# Changing an antibody against an Icd-like protein, side chain by side chain

The target was the host cell division inhibitor Icd-like protein from Enterobacterales: MRNHTTHPQGRDLHTQNKAIWRFLAVPVSAPDVSPIVLQVIASSEQEARDSNPGWLLFFAARLPAQEVRHGA

The starting binder was an antibody Fv: VH: QVQLQQPGAELVKPGASVKLSCKASGYDVTDYYINWVKQRPGQGLEWIGNIIFLNGMTNYNERFKSKATLTVDTSSSTAYMQLSSLTSDDSAVYYCARQDIDEGKLDYWGQGTLVTVSA VL: EIVMTQAAPSVPVTPGESVSISCRSSKSVRGVFGYDLLYWFLQRPGQSPQLLIYRASNRFSGVPDRFSGSGSGTAFTLRISRVEAEDVGVYYCLQSKYRQQTFGAGTKLELK

This is the structural model for those sequences.
Amino acid sequence: MRNHTTHPQGRDLHTQNKAIWRFLAVPVSAPDVSPIVLQVIASSEQEARDSNPGWLLFFAARLPAQEVRHGA
Amino acid sequence: QVQLQQPGAELVKPGASVKLSCKASGYDVTDYYINWVKQRPGQGLEWIGNIIFLNGMTNYNERFKSKATLTVDTSSSTAYMQLSSLTSDDSAVYYCARQDIDEGKLDYWGQGTLVTVSA
Amino acid sequence: EIVMTQAAPSVPVTPGESVSISCRSSKSVRGVFGYDLLYWFLQRPGQSPQLLIYRASNRFSGVPDRFSGSGSGTAFTLRISRVEAEDVGVYYCLQSKYRQQTFGAGTKLELK
Repeated sequence: MRNHTTHPQGRDLHTQNKAIWRFLAVPVSAPDVSPIVLQVIASSEQEARDSNPGWLLFFAARLPAQEVRHGA
Repeated sequence: QVQLQQPGAELVKPGASVKLSCKASGYDVTDYYINWVKQRPGQGLEWIGNIIFLNGMTNYNERFKSKATLTVDTSSSTAYMQLSSLTSDDSAVYYCARQDIDEGKLDYWGQGTLVTVSA
Repeated sequence: EIVMTQAAPSVPVTPGESVSISCRSSKSVRGVFGYDLLYWFLQRPGQSPQLLIYRASNRFSGVPDRFSGSGSGTAFTLRISRVEAEDVGVYYCLQSKYRQQTFGAGTKLELK
């Protein structure tokens, strides 16, 4: 079956939500510094980690995307 | 009102362990560290370590790694520090202090627990 | 390992004078976002420490404006203008650039 922009609503494919993935983060190059907070909008934790390869990330929270302003 | 409640005193014998508590109230503890700080009589402040409620991540002063163990119980908003193999050098006041993760402020401190190690 | 040095163990002062207390670090305390992660505390006799200054130069809420922090990188100063009797106590600096945070040894402010 060819995947299109229109899907049956029963699978919720059009409602796949991005979330705010909140991490404590240190630079890979300086892991002994105090962590900062990084928030990454992504569909999964792994996607969020993959988009930030220069950081060691410690998972902190998954927040609803509605707390992030659109168009940011 | 933000409060960090600590018991006033603990009397313990050499070689024993003690578990000190720091009960937080008046704020959402999730995104705050609790720091533990030692002060012997007439001496300065020594940073022992901290722990964040969110995920239990800890950081220790290397000098205290074999002495102190930090834990949290999120359901009771309480942080704990266990001190092991107590000696007279462990006799001190132990403070807890919260620290926000954004600005790093140690803005609220407990009243401290006086630990006395005595035969 | 980062060392925090407060060179003066005590500073005598007359009420109404201004005084400066010094803190130096063996490494830069400037964090990832460019802030100096340097904090000042006062411990009055018999009390818990209280926060005065965060990020080198910001007064904490409720701290009188006669307290000010300055410096950058490795050298920092707490200035107290028009010292009052209630300012007596021990002043500590703290660095939080590193996970292992470090207090200075303290500087005791004493009335002459």

In the starting model, the light-chain CDR-L3 loop ran along target Pro31 to Ser34, while CDR-L1 touched Pro27 and Ile36. The heavy chain met strand residues Arg22, Leu24, Val37 and Phe58 to Ala60, with its Asp31 forming a salt bridge to Arg22.

All structures and effects here come from a prediction model and may not reflect real binding. Residues are numbered sequentially along each chain. Each mutant was built on and compared with the current lead, initially the starting design.

## Heavy-chain L54Y

Heavy-chain Leu54, in CDR-H2, rested against target Ala60. Replacing it with tyrosine was predicted to weaken binding. The ring reached target Phe59 as well as Ala60, but heavy-chain Ile52 lost touch with target Leu24, which may have outweighed the gain.

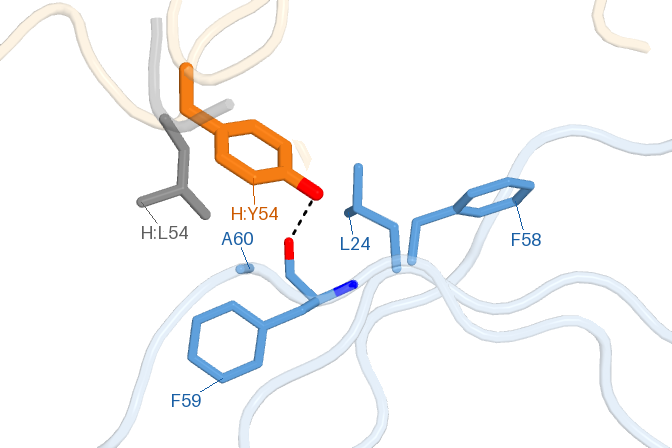
Heavy-chain L54Y near target Leu24 and Phe58 to Ala60, with the old side chain in gray, the new one in orange and target residues in blue. Only one of the repeated predictions is pictured each time, with dashes for its possible hydrogen bonds; the text counts only contacts that most of the models share.

## Light-chain K97R

Light-chain Lys97, in CDR-L3, lay against target Val33 and made a backbone-to-backbone hydrogen bond with Ser34. With arginine, predicted binding was weaker. The model could not place this mutant reliably, so the cause is unclear, though the broader charged tip may have fitted poorly beside a valine.

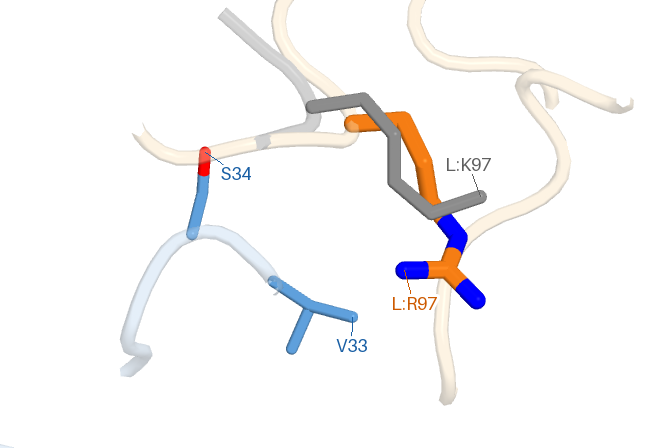
Light-chain K97R with target Val33 and Ser34.

## Heavy-chain L54W

Here tryptophan replaced the heavy-chain leucine that touched target Ala60. Predicted binding was about the same. The large ring met target Leu24, Phe59 and Ala61 instead, apparently trading one adequate contact surface for another. Leucine stayed.

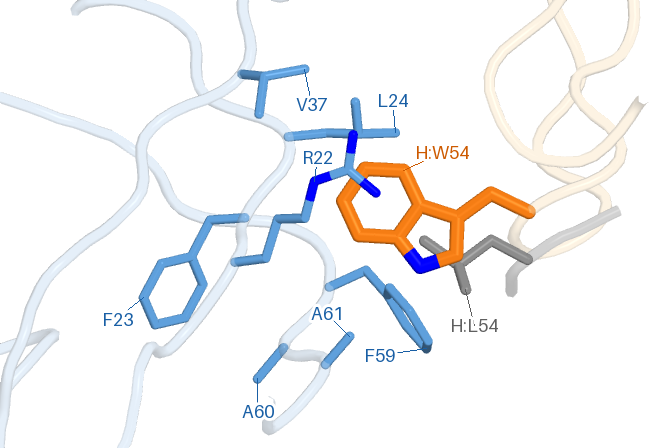
Heavy-chain L54W among target residues including Leu24, Phe59, Ala60 and Ala61.

## Heavy-chain N55A

Heavy-chain Asn55 hydrogen-bonded to the backbone of target Phe59. Trimming it to alanine was computed to be roughly neutral, and the change was not kept. Alanine made no lasting contact, suggesting the bond was worth little, as often happens when water can serve as an alternative partner.

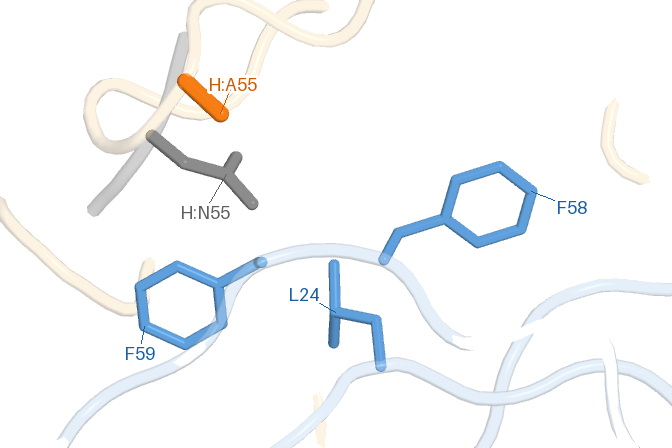
Heavy-chain N55A beside target Leu24, Phe58 and Phe59.

## Light-chain V32Y

Light-chain Val32, in CDR-L1, touched target Pro27. The tyrosine mutant was predicted to bind more tightly and became the current lead. Its ring settled against target Ile36 and Trp55, a nonpolar patch that probably suited a long aromatic side chain.

Other contacts shifted too. Heavy-chain Asp102 gained a salt bridge to target Arg22, and light-chain Arg99 a backbone hydrogen bond to Ser34. Target Leu24 exchanged heavy-chain Ile52 and Met57 for Ile101, while light-chain Lys97 slipped off Val33. The benefit may therefore have extended beyond the ring itself.

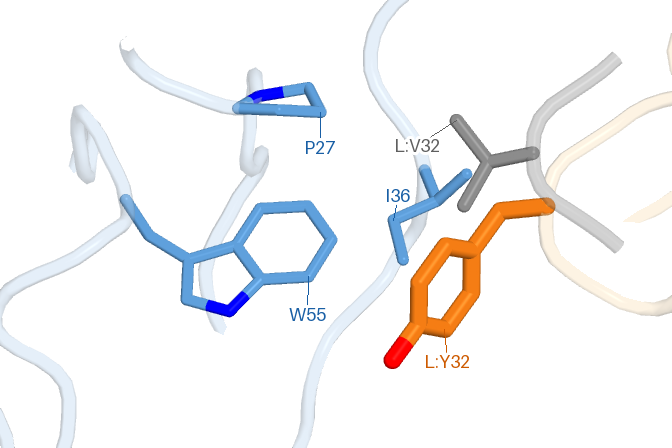
Light-chain V32Y with target Pro27, Ile36 and Trp55.

## Light-chain Y32Q

Glutamine then replaced light-chain Tyr32, the ring lying on target Ile36 and Trp55. This change was computed to be unfavorable. Glutamine fell back to Pro27, and the new Arg22 salt bridge and Ser34 hydrogen bond disappeared, although some earlier CDR-H2 contacts returned. Since both valine and glutamine missed the patch, the broad aromatic face likely mattered.

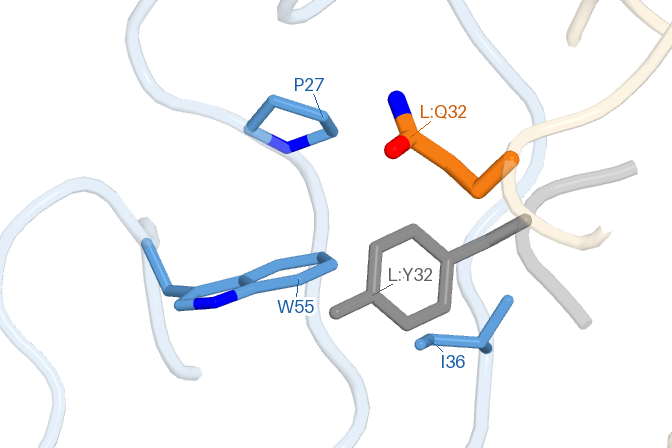
Light-chain Y32Q with target Pro27, Ile36 and Trp55.

## Light-chain Y98Q

Light-chain Tyr98 nestled against target Asp32 and Val33, and its backbone hydrogen-bonded to Ser34. With glutamine there, predicted binding was much weaker, and no dependable arrangement of the complex emerged. Glutamine has the same backbone groups, so the ring probably supplied essential packing or held CDR-L3 in shape.

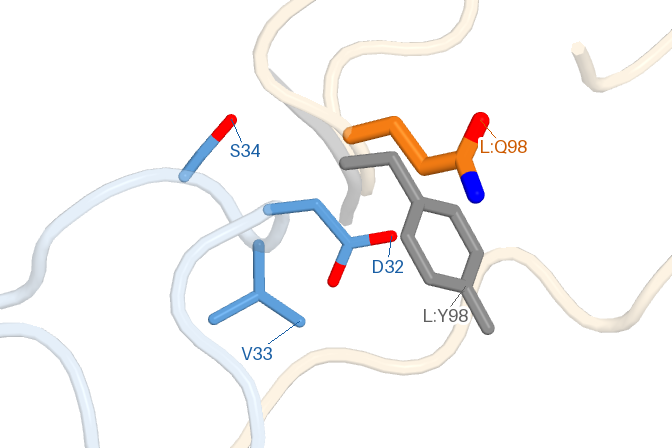
Light-chain Y98Q beside target Asp32, Val33 and Ser34.

## Heavy-chain Y33R + light-chain Y98D

Heavy-chain Tyr33 only grazed target Leu24 and Pro35, while light-chain Tyr98 sat on the Asp32 to Ser34 stretch. Changing them to arginine and aspartate, respectively, was predicted to weaken binding greatly. The binding geometry was again uncertain. Losing Tyr98 could have been enough, and aspartate might also repel target Asp32, but the two changes could not be judged separately.

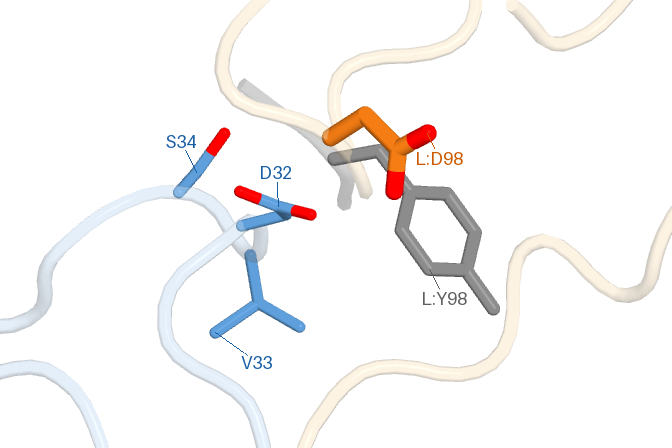
Light-chain Y98D with target Asp32, Val33 and Ser34.

## Light-chain L37E + K97M

Light-chain Leu37 had no persistent contact with the target, and Lys97 by now kept only its backbone bond to Ser34. With glutamate at 37 and methionine at 97, predicted binding was stronger, and both changes entered the current lead.

Met97 preserved the backbone bond and restored contact with target Val33, while Glu37 stayed clear of the target. An uncharged, flexible side chain plausibly suited that valine better than lysine or arginine. Still, neither change was tested alone, and both lowered the antibody's net charge, so the credit belongs to the pair.

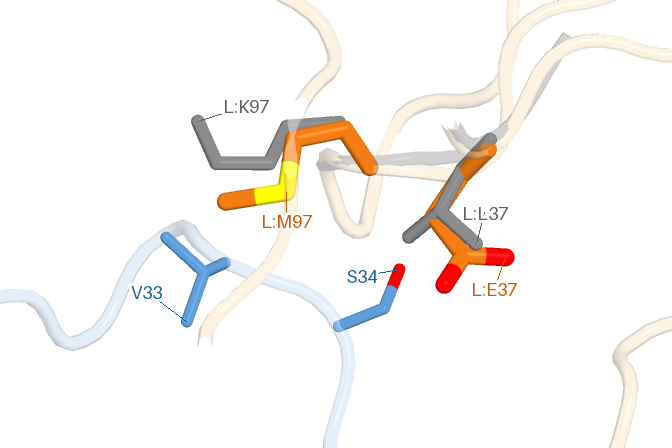
Light-chain L37E + K97M, shown with target Val33 and Ser34.

## Heavy-chain L54R

Heavy-chain Leu54, still against target Ala60, was changed to arginine. Predicted binding hardly moved, so the lead stood. Arginine kept the Ala60 contact and hydrogen-bonded to its backbone, but heavy-chain Asp31 lost its salt bridge to target Arg22. Gain and loss may have cancelled.

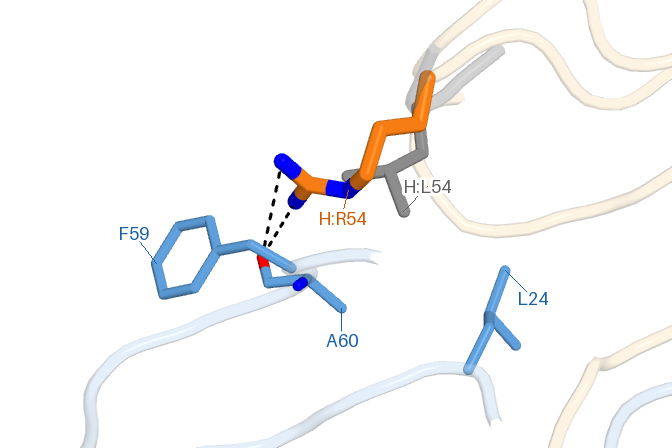
Heavy-chain L54R near target Leu24, Phe59 and Ala60.

## Heavy-chain N55F

In the current lead, heavy-chain Asn55 merely brushed target Phe58. Phenylalanine was predicted to bind about as well and was not adopted. It lay against target Leu24, Phe58 and Phe59, and light-chain Arg99 picked up Pro35. The contacts do not explain why this brought no benefit, but alanine had also left position 55 looking indifferent.

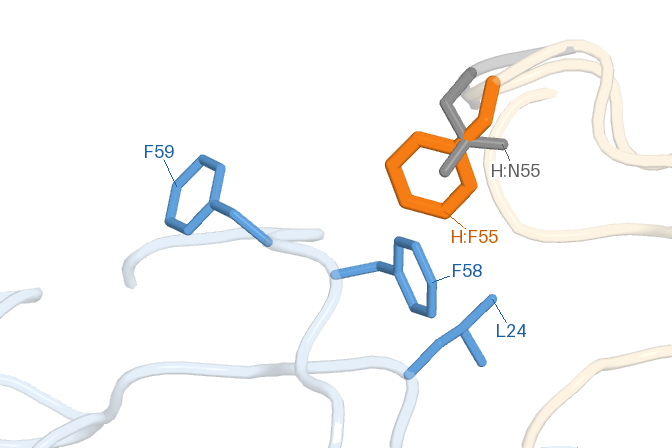
Heavy-chain N55F with target Leu24, Phe58 and Phe59.

## Heavy-chain D102F

Heavy-chain Asp102, in CDR-H3, formed a salt bridge with target Arg22. Swapping it for phenylalanine was computed to be favorable, making this mutant the current lead. The ring leaned on both Arg22 and Val37. Arginine offers a hydrocarbon stem and a flat charged head, both good partners for an aromatic ring. With heavy-chain Asp31 still pairing with the charge, covering this surface was probably worth more than another acid.

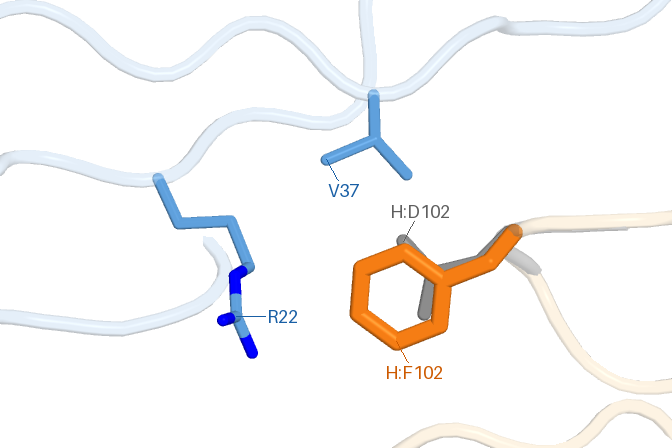
Heavy-chain D102F with target Arg22 and Val37.

## Heavy-chain L54R

Arginine was tried again in place of heavy-chain Leu54 and its contact with target Ala60, now with Phe102 present. This mutant was predicted to bind more weakly. Arg54 hydrogen-bonded to the Ala60 backbone and touched Ala60 and Ala61, so the contacts offer no clear reason. Added positive charge may have been less welcome once Asp102 was gone.

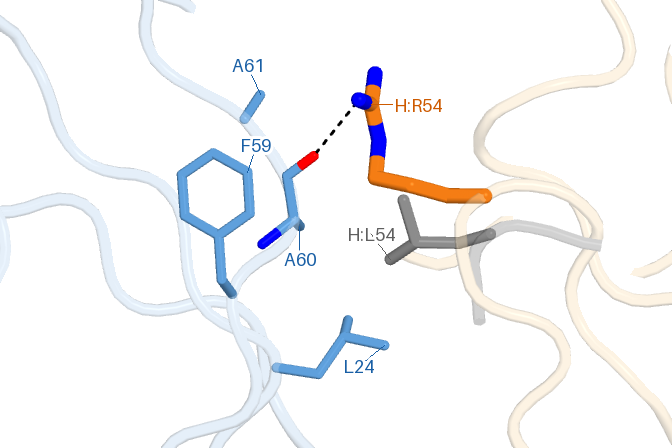
Heavy-chain L54R near target Leu24 and Phe59 to Ala61.

## Light-chain F33K

Light-chain Phe33, in CDR-L1, rested on target Ile36. Lysine left predicted binding essentially unchanged and was not carried forward. It still touched Ile36 and added a hydrogen bond to the Val37 backbone, while light-chain Tyr32 moved from Ile36 to Pro27. Lysine's long stem may have stood in for the ring.

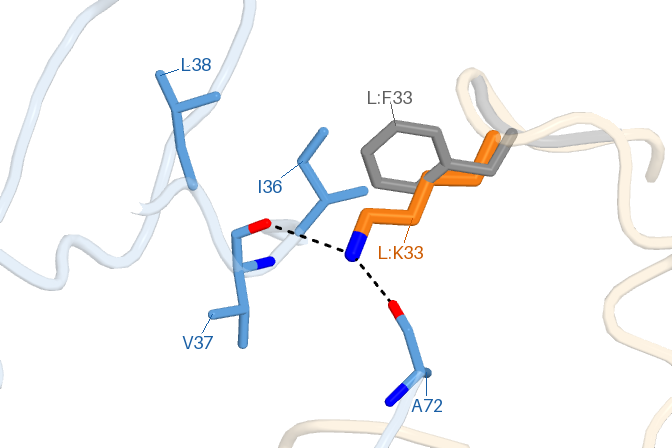
Light-chain F33K with target Ile36, Val37, Leu38 and Ala72.

## Light-chain Q101K

Light-chain Gln101, in CDR-L3, made no regular contact with the target. A lysine here was computed to be about neutral, leaving the lead as it was. It just skimmed target Ser34, and light-chain Arg99 lost its backbone bond to that residue. Apparently neither event counted for much.

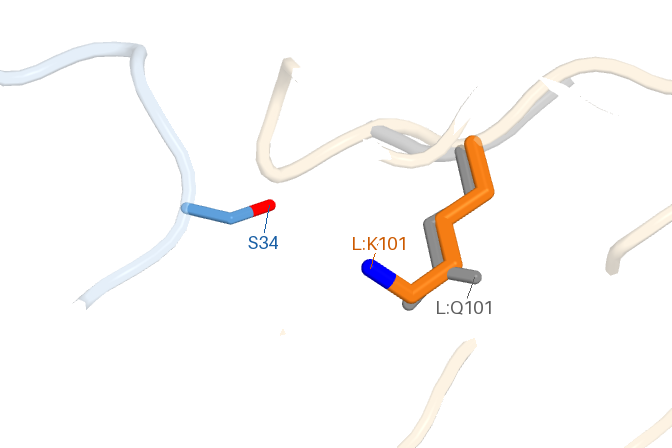
Light-chain Q101K near target Ser34.

## Light-chain F33L

Leucine replaced light-chain Phe33 at its contact with target Ile36. Predicted binding stayed level, so phenylalanine was retained. Leucine still met Ile36, light-chain Tyr32 left that residue for Pro27 and Val33, and heavy-chain Met57 lost target Phe58. As with lysine, position 33 seemed to manage without an aromatic ring.

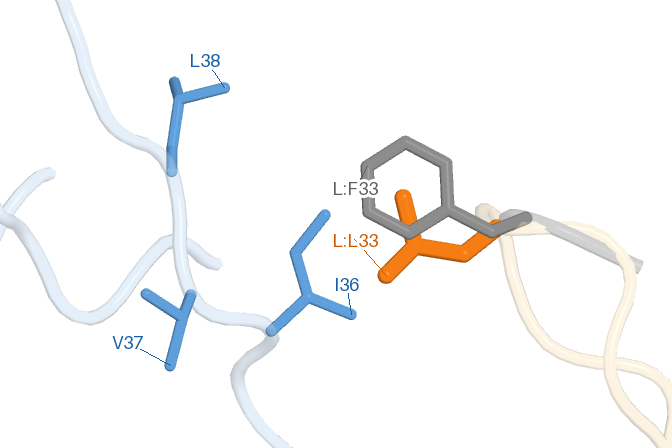
Light-chain F33L with target Ile36, Val37 and Leu38.

## What this target wants from a binder

The best design overall carried heavy-chain D102F and light-chain V32Y + L37E + K97M. It was predicted to bind far more tightly than the starting antibody, with a confidently modelled interface.

Its sequence was: VH: QVQLQQPGAELVKPGASVKLSCKASGYDVTDYYINWVKQRPGQGLEWIGNIIFLNGMTNYNERFKSKATLTVDTSSSTAYMQLSSLTSDDSAVYYCARQDIFEGKLDYWGQGTLVTVSA VL: EIVMTQAAPSVPVTPGESVSISCRSSKSVRGYFGYDELYWFLQRPGQSPQLLIYRASNRFSGVPDRFSGSGSGTAFTLRISRVEAEDVGVYYCLQSMYRQQTFGAGTKLELK

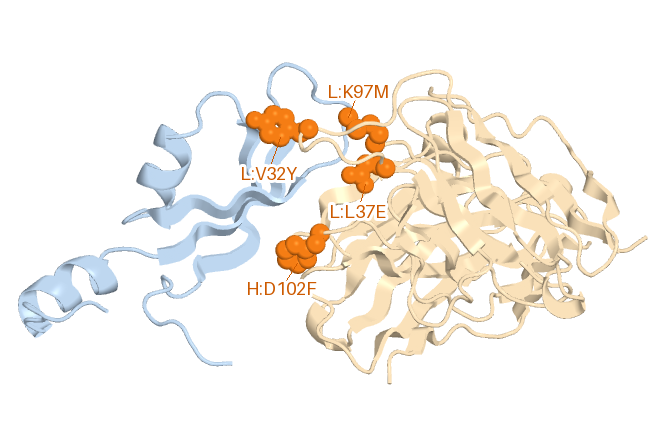
The whole final complex, with the target in pale blue, the binder in pale orange and the side chains that differ from the start as orange spheres.

The predictions favored a CDR-L3 that followed the target's Pro31 to Ser34 loop, with light-chain residues 96 to 99 forming backbone hydrogen bonds. They called for keeping the Tyr98 ring against target Asp32 and Val33. They also favored uncharged Met97 beside Val33, though only together with light-chain Glu37.

On the strands, the predictions favored aromatic rings at light-chain 32, over target Ile36 and Trp55, and at heavy-chain 102, over Arg22 and Val37. Heavy-chain Asp31 paired with Arg22 and Ile101 covered Leu24 and Val37, but neither was varied. Light-chain 33 and 101 and heavy-chain 55 tolerated the changes tried, and nothing improved on leucine at heavy-chain 54.

The predictions argued against glutamine in place of light-chain Tyr32 or Tyr98, arginine at light-chain 97, and tyrosine at heavy-chain 54, or arginine there once Phe102 was present. Extra contacts alone were a poor guide: the clearest single-change gains in predicted binding came from rings placed at light-chain 32 and heavy-chain 102.